Q: The target is an acyl carrier protein from Eubacteriales: MEVWNIITQKIEDIKDVTVPITRESHLYTDLGFDSLAFVSLLFRLEEDFQISFGITEIEQCLQAGRLSELMESKIRERERVRRRP

The starting nanobody, numbered sequentially along its chain, is: QVKLQQSGGGLVQPGGSLRLSCAASESVFSNDPMGWYRQAPGNQRELVATISNGGYTLYADSVKGRFTISRDNAKNTVYLQMNNLEPGDTAVYYCNLLRLVNSDSVRWYWGQGTQVTVSS

All structures and effects here are computed, and none has been confirmed by experiment.

Would a mutant with P33→T in the binder's CDR1 and V106→K in CDR3 be predicted to bind less well than the starting design?

A: Yes, less well. P33 rests against target S35 and L36, while V106 sits among target Y28, E59 and L62 and makes a backbone hydrogen bond with E59. The mutant has no reliable pose. A long, charged lysine may suit valine's largely nonpolar niche poorly, but either substitution could be responsible. The starting design remains the incumbent.

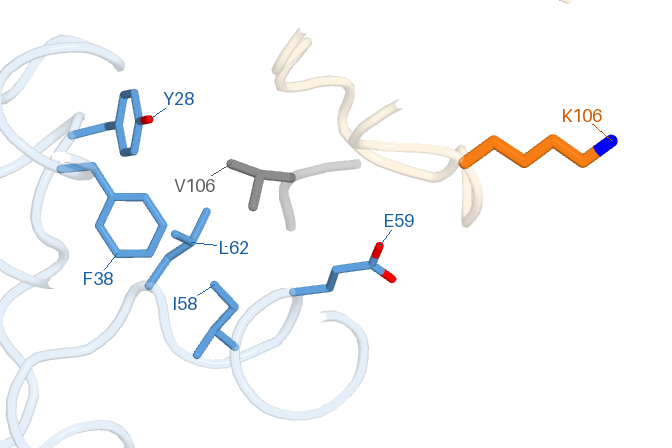
V106→K laid onto the earlier pose near target Y28, E59 and L62, with the old side chain gray, the new one orange and target residues blue. Here and below, any dashes link polar atoms that lie close in one sampled model; a bond that most other predictions lack is treated as absent in the text.

Q: Are L100→Y and S103→Y, together in CDR3, harmful or helpful to the modelled complex?

A: Helpful, and both are carried forward. L100 touches only target Y28, whereas Y100 also reaches H26 and L62. Y103 keeps serine's backbone hydrogen bond to target H26 and adds packing against H26 and T29. The broad rings probably cover this partly aromatic patch more fully. Elsewhere, binder S52 gains contact with target L36, and binder R45 loses its salt bridge to target E46.

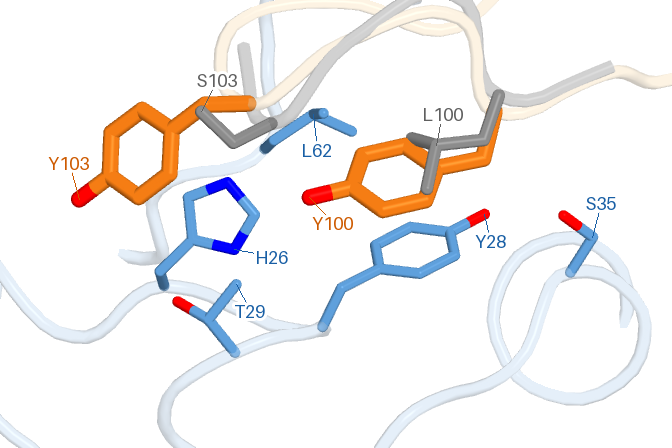
L100→Y and S103→Y beside target H26, Y28, T29 and L62.

Q: If Y100→I and N102→V were made in CDR3, would predicted binding suffer?

A: Yes, severely, and no trustworthy pose emerges. In the incumbent, N102 only grazes target L62, while Y100 spans H26, Y28 and L62. Losing the ring is the likelier cause, since isoleucine is shorter and branched, though the pair does not isolate it.

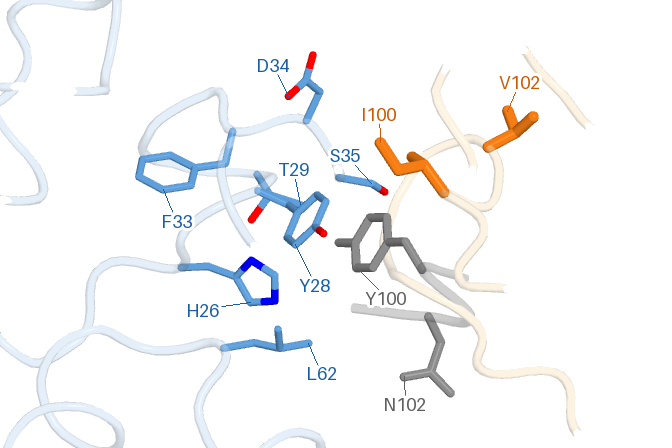
Y100→I and N102→V near target H26, Y28 and L62.

Q: I only have budget for mutants expected to improve binding. Does S52→V in CDR2 with S105→P in CDR3 qualify?

A: It doesn't; predicted binding falls sharply, with no dependable pose. Binder S52 lies against target L36, and S105 skims target E59, Q60 and L62. Valine might crowd L36, or proline might distort the backbone just before binder V106, which hydrogen-bonds to the target.

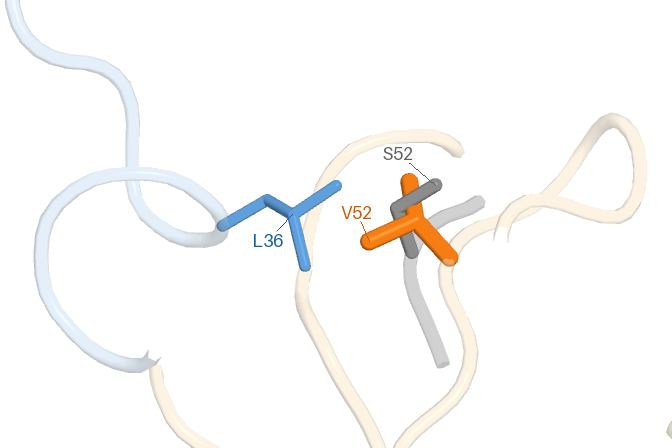
S52→V beside target L36.

Q: Would Y56→L in CDR2 with R107→P in CDR3 be predicted to bind less well than the incumbent?

A: Yes, far less well, and the mutant cannot be placed with confidence. Y56 only brushes target L36, and R107 only brushes target E59, so their contacts explain little. Proline restricts the backbone and lacks an amide hydrogen, which could upset its neighbours V106 and W108, both hydrogen-bonded to target E59.

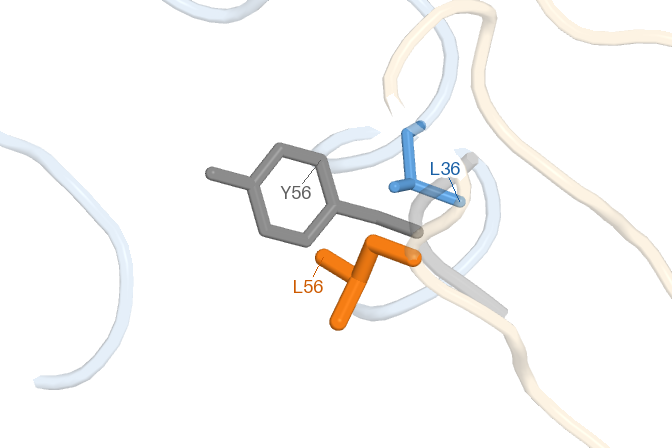
Y56→L beside target L36.

Q: Is W108→F in CDR3 harmful or helpful in the predictions?

A: Helpful, so it joins the incumbent. Like tryptophan, phenylalanine lies against target I55, I58 and E59 and makes a backbone hydrogen bond to E59. The smaller ring may settle more easily against the isoleucines, but the unchanged contacts do not account for the gain.

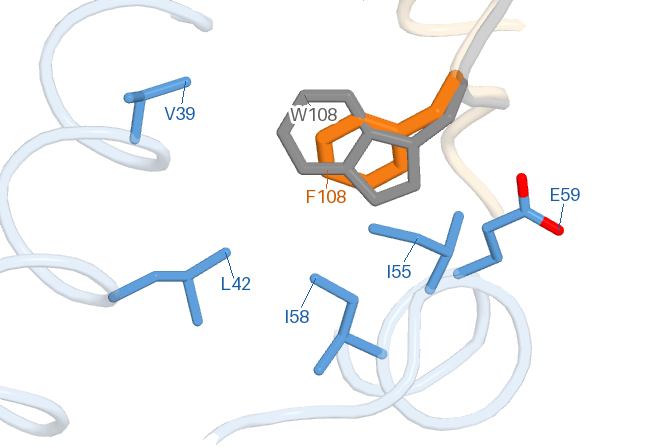
W108→F beside target I55, I58 and E59.

Q: If Y100→L restored the original CDR3 residue, would modelled binding suffer?

A: Yes, greatly. Leucine holds on to target Y28 but gives up H26 and L62, and binder Y103 also stops packing against H26. This single substitution shows that Y100 matters in itself, apparently by bridging the patch and supporting the other tyrosine. It stays.

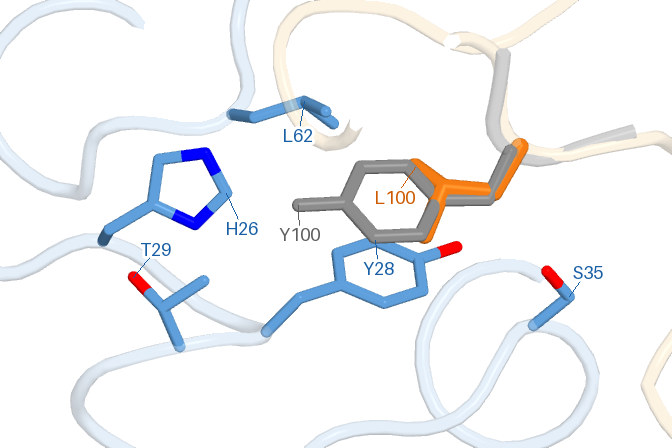
Y100→L beside target H26, Y28 and L62.

Q: Does N31→T in CDR1 with D104→E in CDR3 earn a place in my budget?

A: It does; predicted binding goes up, and both are kept. Before and after, position 31 has only marginal contact with target S35, as does position 104 with target E59, Q60 and L62. Binder F108 even loses its packing on target I55. The contacts leave the gain unexplained, and neither substitution can take the credit alone.

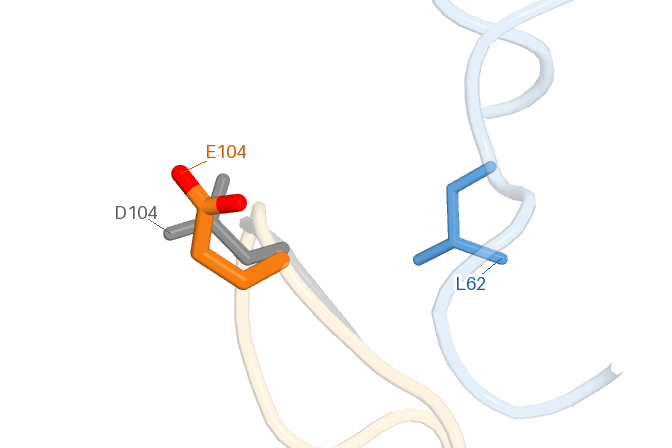
D104→E near target L62.

Q: Would V106→H in CDR3 be expected to bind less well than the incumbent?

A: Yes, much less well, with no credible pose. Valine here nestles among target Y28, F38, E59 and L62 while its backbone pairs with that of E59. Histidine, like the earlier lysine, is larger and more polar, which suggests that this niche needs something compact and hydrophobic.

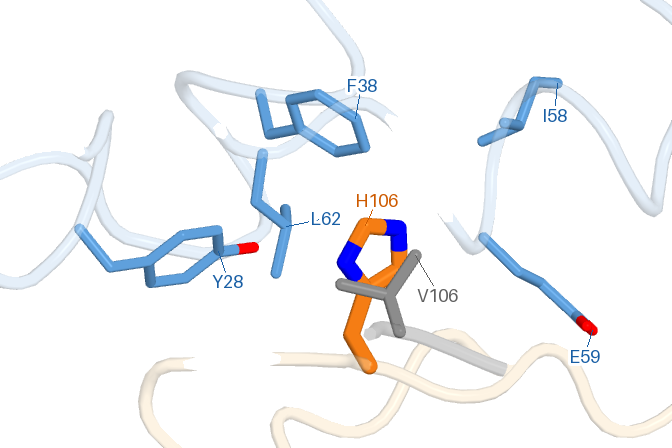
V106→H among target Y28, F38, E59 and L62.

Q: Is P33→W in CDR1 harmful or helpful to the computed complex?

A: Very harmful. Proline sits against target S35, and with tryptophan the binder's placement becomes uncertain. There is probably too little room for a double ring so near the start of this target helix.

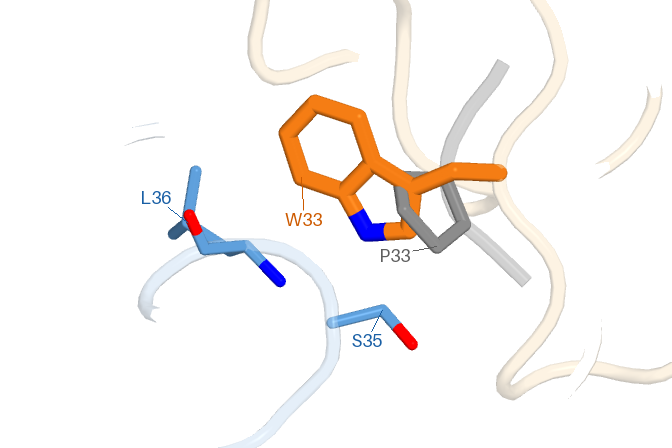
P33→W beside target S35 and L36.

Q: If P33→A were made instead, would predicted binding suffer?

A: No, it would actually improve, and alanine is carried forward. It touches target L36 as well as S35. Binder T31 now packs against target D34 and forms backbone hydrogen bonds with S35, although framework residues Q44 and A60 lose contact with target S52 and F43, respectively. A small residue seems to let CDR1 move closer, which fits the poorer results of the tryptophan and threonine mutants.

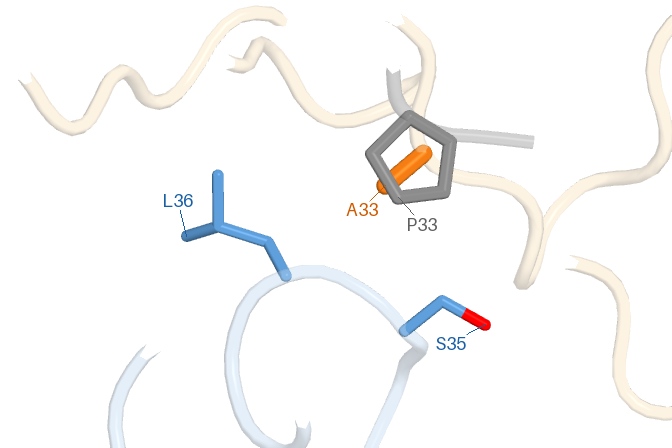
P33→A beside target S35 and L36.

Q: Does S30→R in CDR1 with Y56→D in CDR2 qualify for my budget?

A: It doesn't; predicted binding is flat, so the incumbent stands. Neither serine nor arginine at 30 keeps a lasting contact with the target, and aspartate at 56 only grazes target L36, as tyrosine does. Both new charges seem too peripheral to matter.

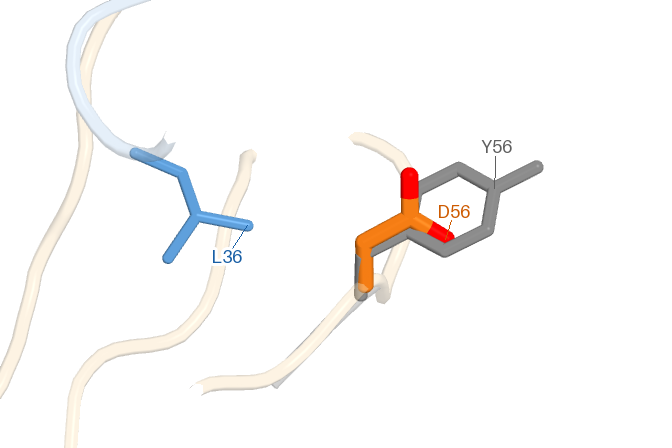
Y56→D near target L36.

Q: Would Y103→G in CDR3 be predicted to bind less well than the incumbent?

A: Yes, less well. Glycine keeps the backbone hydrogen bond to target H26 but has no side chain to lay against H26 and T29. Binder F108 also loses its hydrogen bond to target E59. The missing packing, perhaps with a floppier loop, is the likely cost.

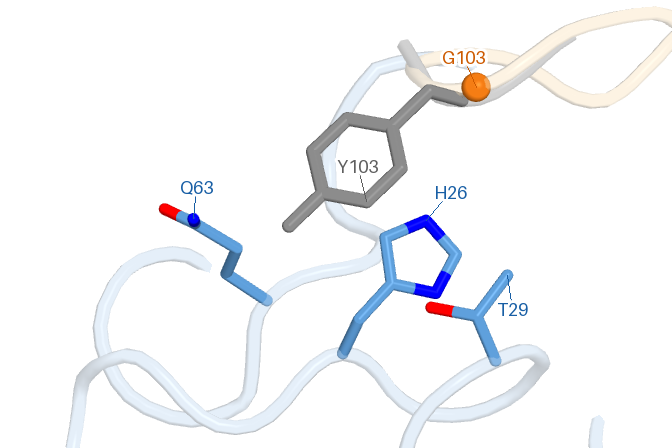
Y103→G near target H26 and T29.

Q: Is Y56→D on its own harmful or helpful in the predictions?

A: Neither; it is roughly neutral and is not kept. Contact with target L36 stays marginal. Binder Q44 gains a hydrogen bond to target S52, while binder F108 loses its bond to target E59. Since that same loss is tolerated here, it probably does not explain the glycine result by itself.

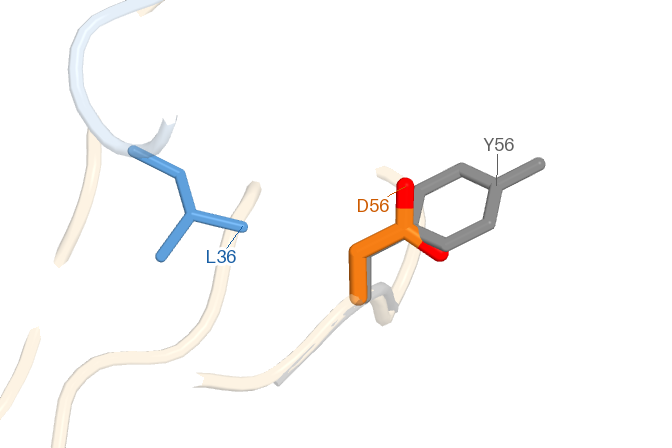
Y56→D on its own, near target L36.

Q: If S30→R were made alone, would modelled binding suffer?

A: No, it would hold steady, leaving the incumbent in place. Neither side chain engages the target consistently. With each substitution neutral alone, the flat result for S30→R with Y56→D is unlikely to conceal opposing effects.

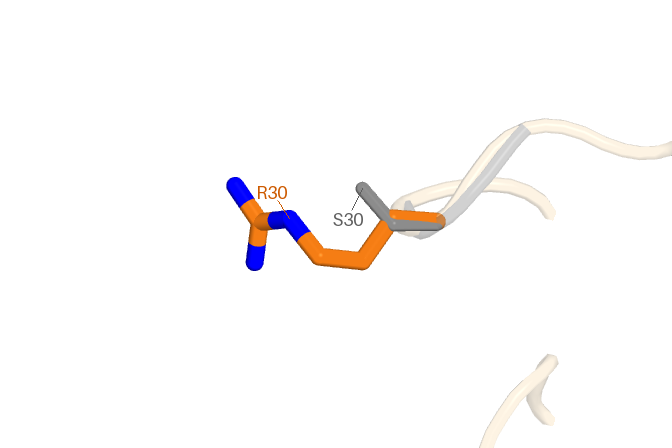
S30→R, with no target residue near enough to be drawn.

Q: And does T31→N in CDR1 with Y103→I in CDR3 make my budget?

A: It doesn't; predicted binding is about level, and neither is adopted. Asparagine gives up the packing on target D34 but retains the backbone hydrogen bonds with S35. Isoleucine preserves tyrosine's packing on target H26 and T29 and the backbone bond to H26, and binder Q44 gains a hydrogen bond to target S52. Taken with the glycine result, this suggests that 103 needs bulk but not necessarily a ring.

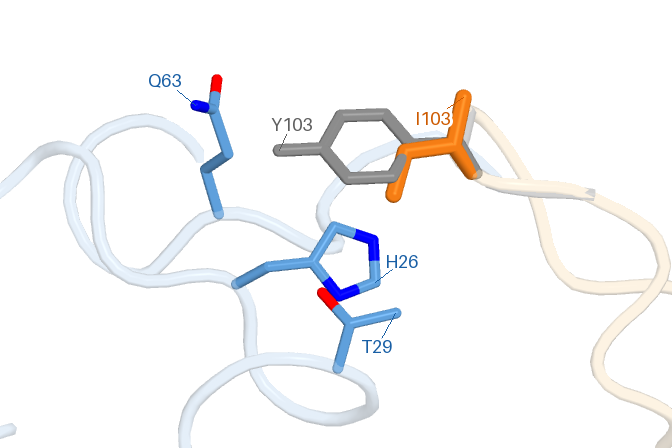
Y103→I near target H26 and T29.

Q: Which design comes out best, and what does this target want from a binder?

A: The best carries N31→T, P33→A, L100→Y, S103→Y, D104→E and W108→F. It has a confidently modelled interface and is predicted to bind far better than the start. Its sequence is: QVKLQQSGGGLVQPGGSLRLSCAASESVFSTDAMGWYRQAPGNQRELVATISNGGYTLYADSVKGRFTISRDNAKNTVYLQMNNLEPGDTAVYYCNLLRYVNYESVRFYWGQGTQVTVSS

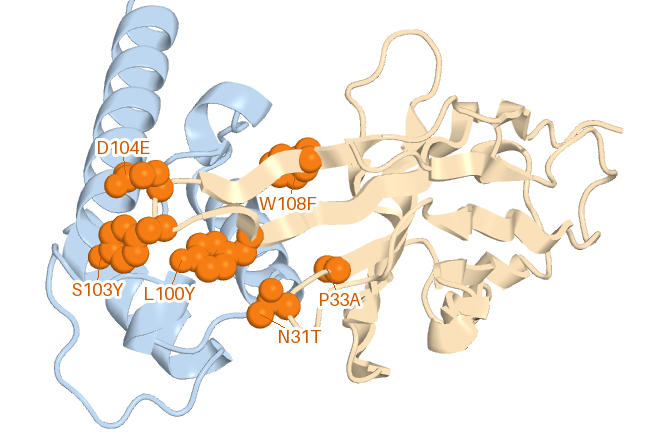
The final complex, with the target pale blue, the binder pale orange and side chains that differ from the start as orange spheres.

The predictions favor a CDR3 that covers the target's patch of H26, Y28, T29 and L62, with tyrosine at binder position 100 and a bulky side chain at 103. They favor compact, hydrophobic valine at 106, against target Y28 and F38, and phenylalanine over tryptophan at 108, against target I55 and I58. Both positions also hold target E59 through backbone hydrogen bonds.

In CDR1, they favor small alanine at 33, with the backbone at 31 hydrogen-bonded to target S35. Supporting contacts come from binder T50 and S52 on target L36, L58 on target S40, L98 on target S35, and framework L47 and W110 on target V39, F43 and I55. Binder positions 30 and 56 tolerate the charges tried but gain nothing from them.

The predictions argue against a large residue at 33, a larger polar one at 106, an aliphatic one at 100 and glycine at 103. Prolines at 105 and 107 are also suspect, though each appears only alongside another substitution.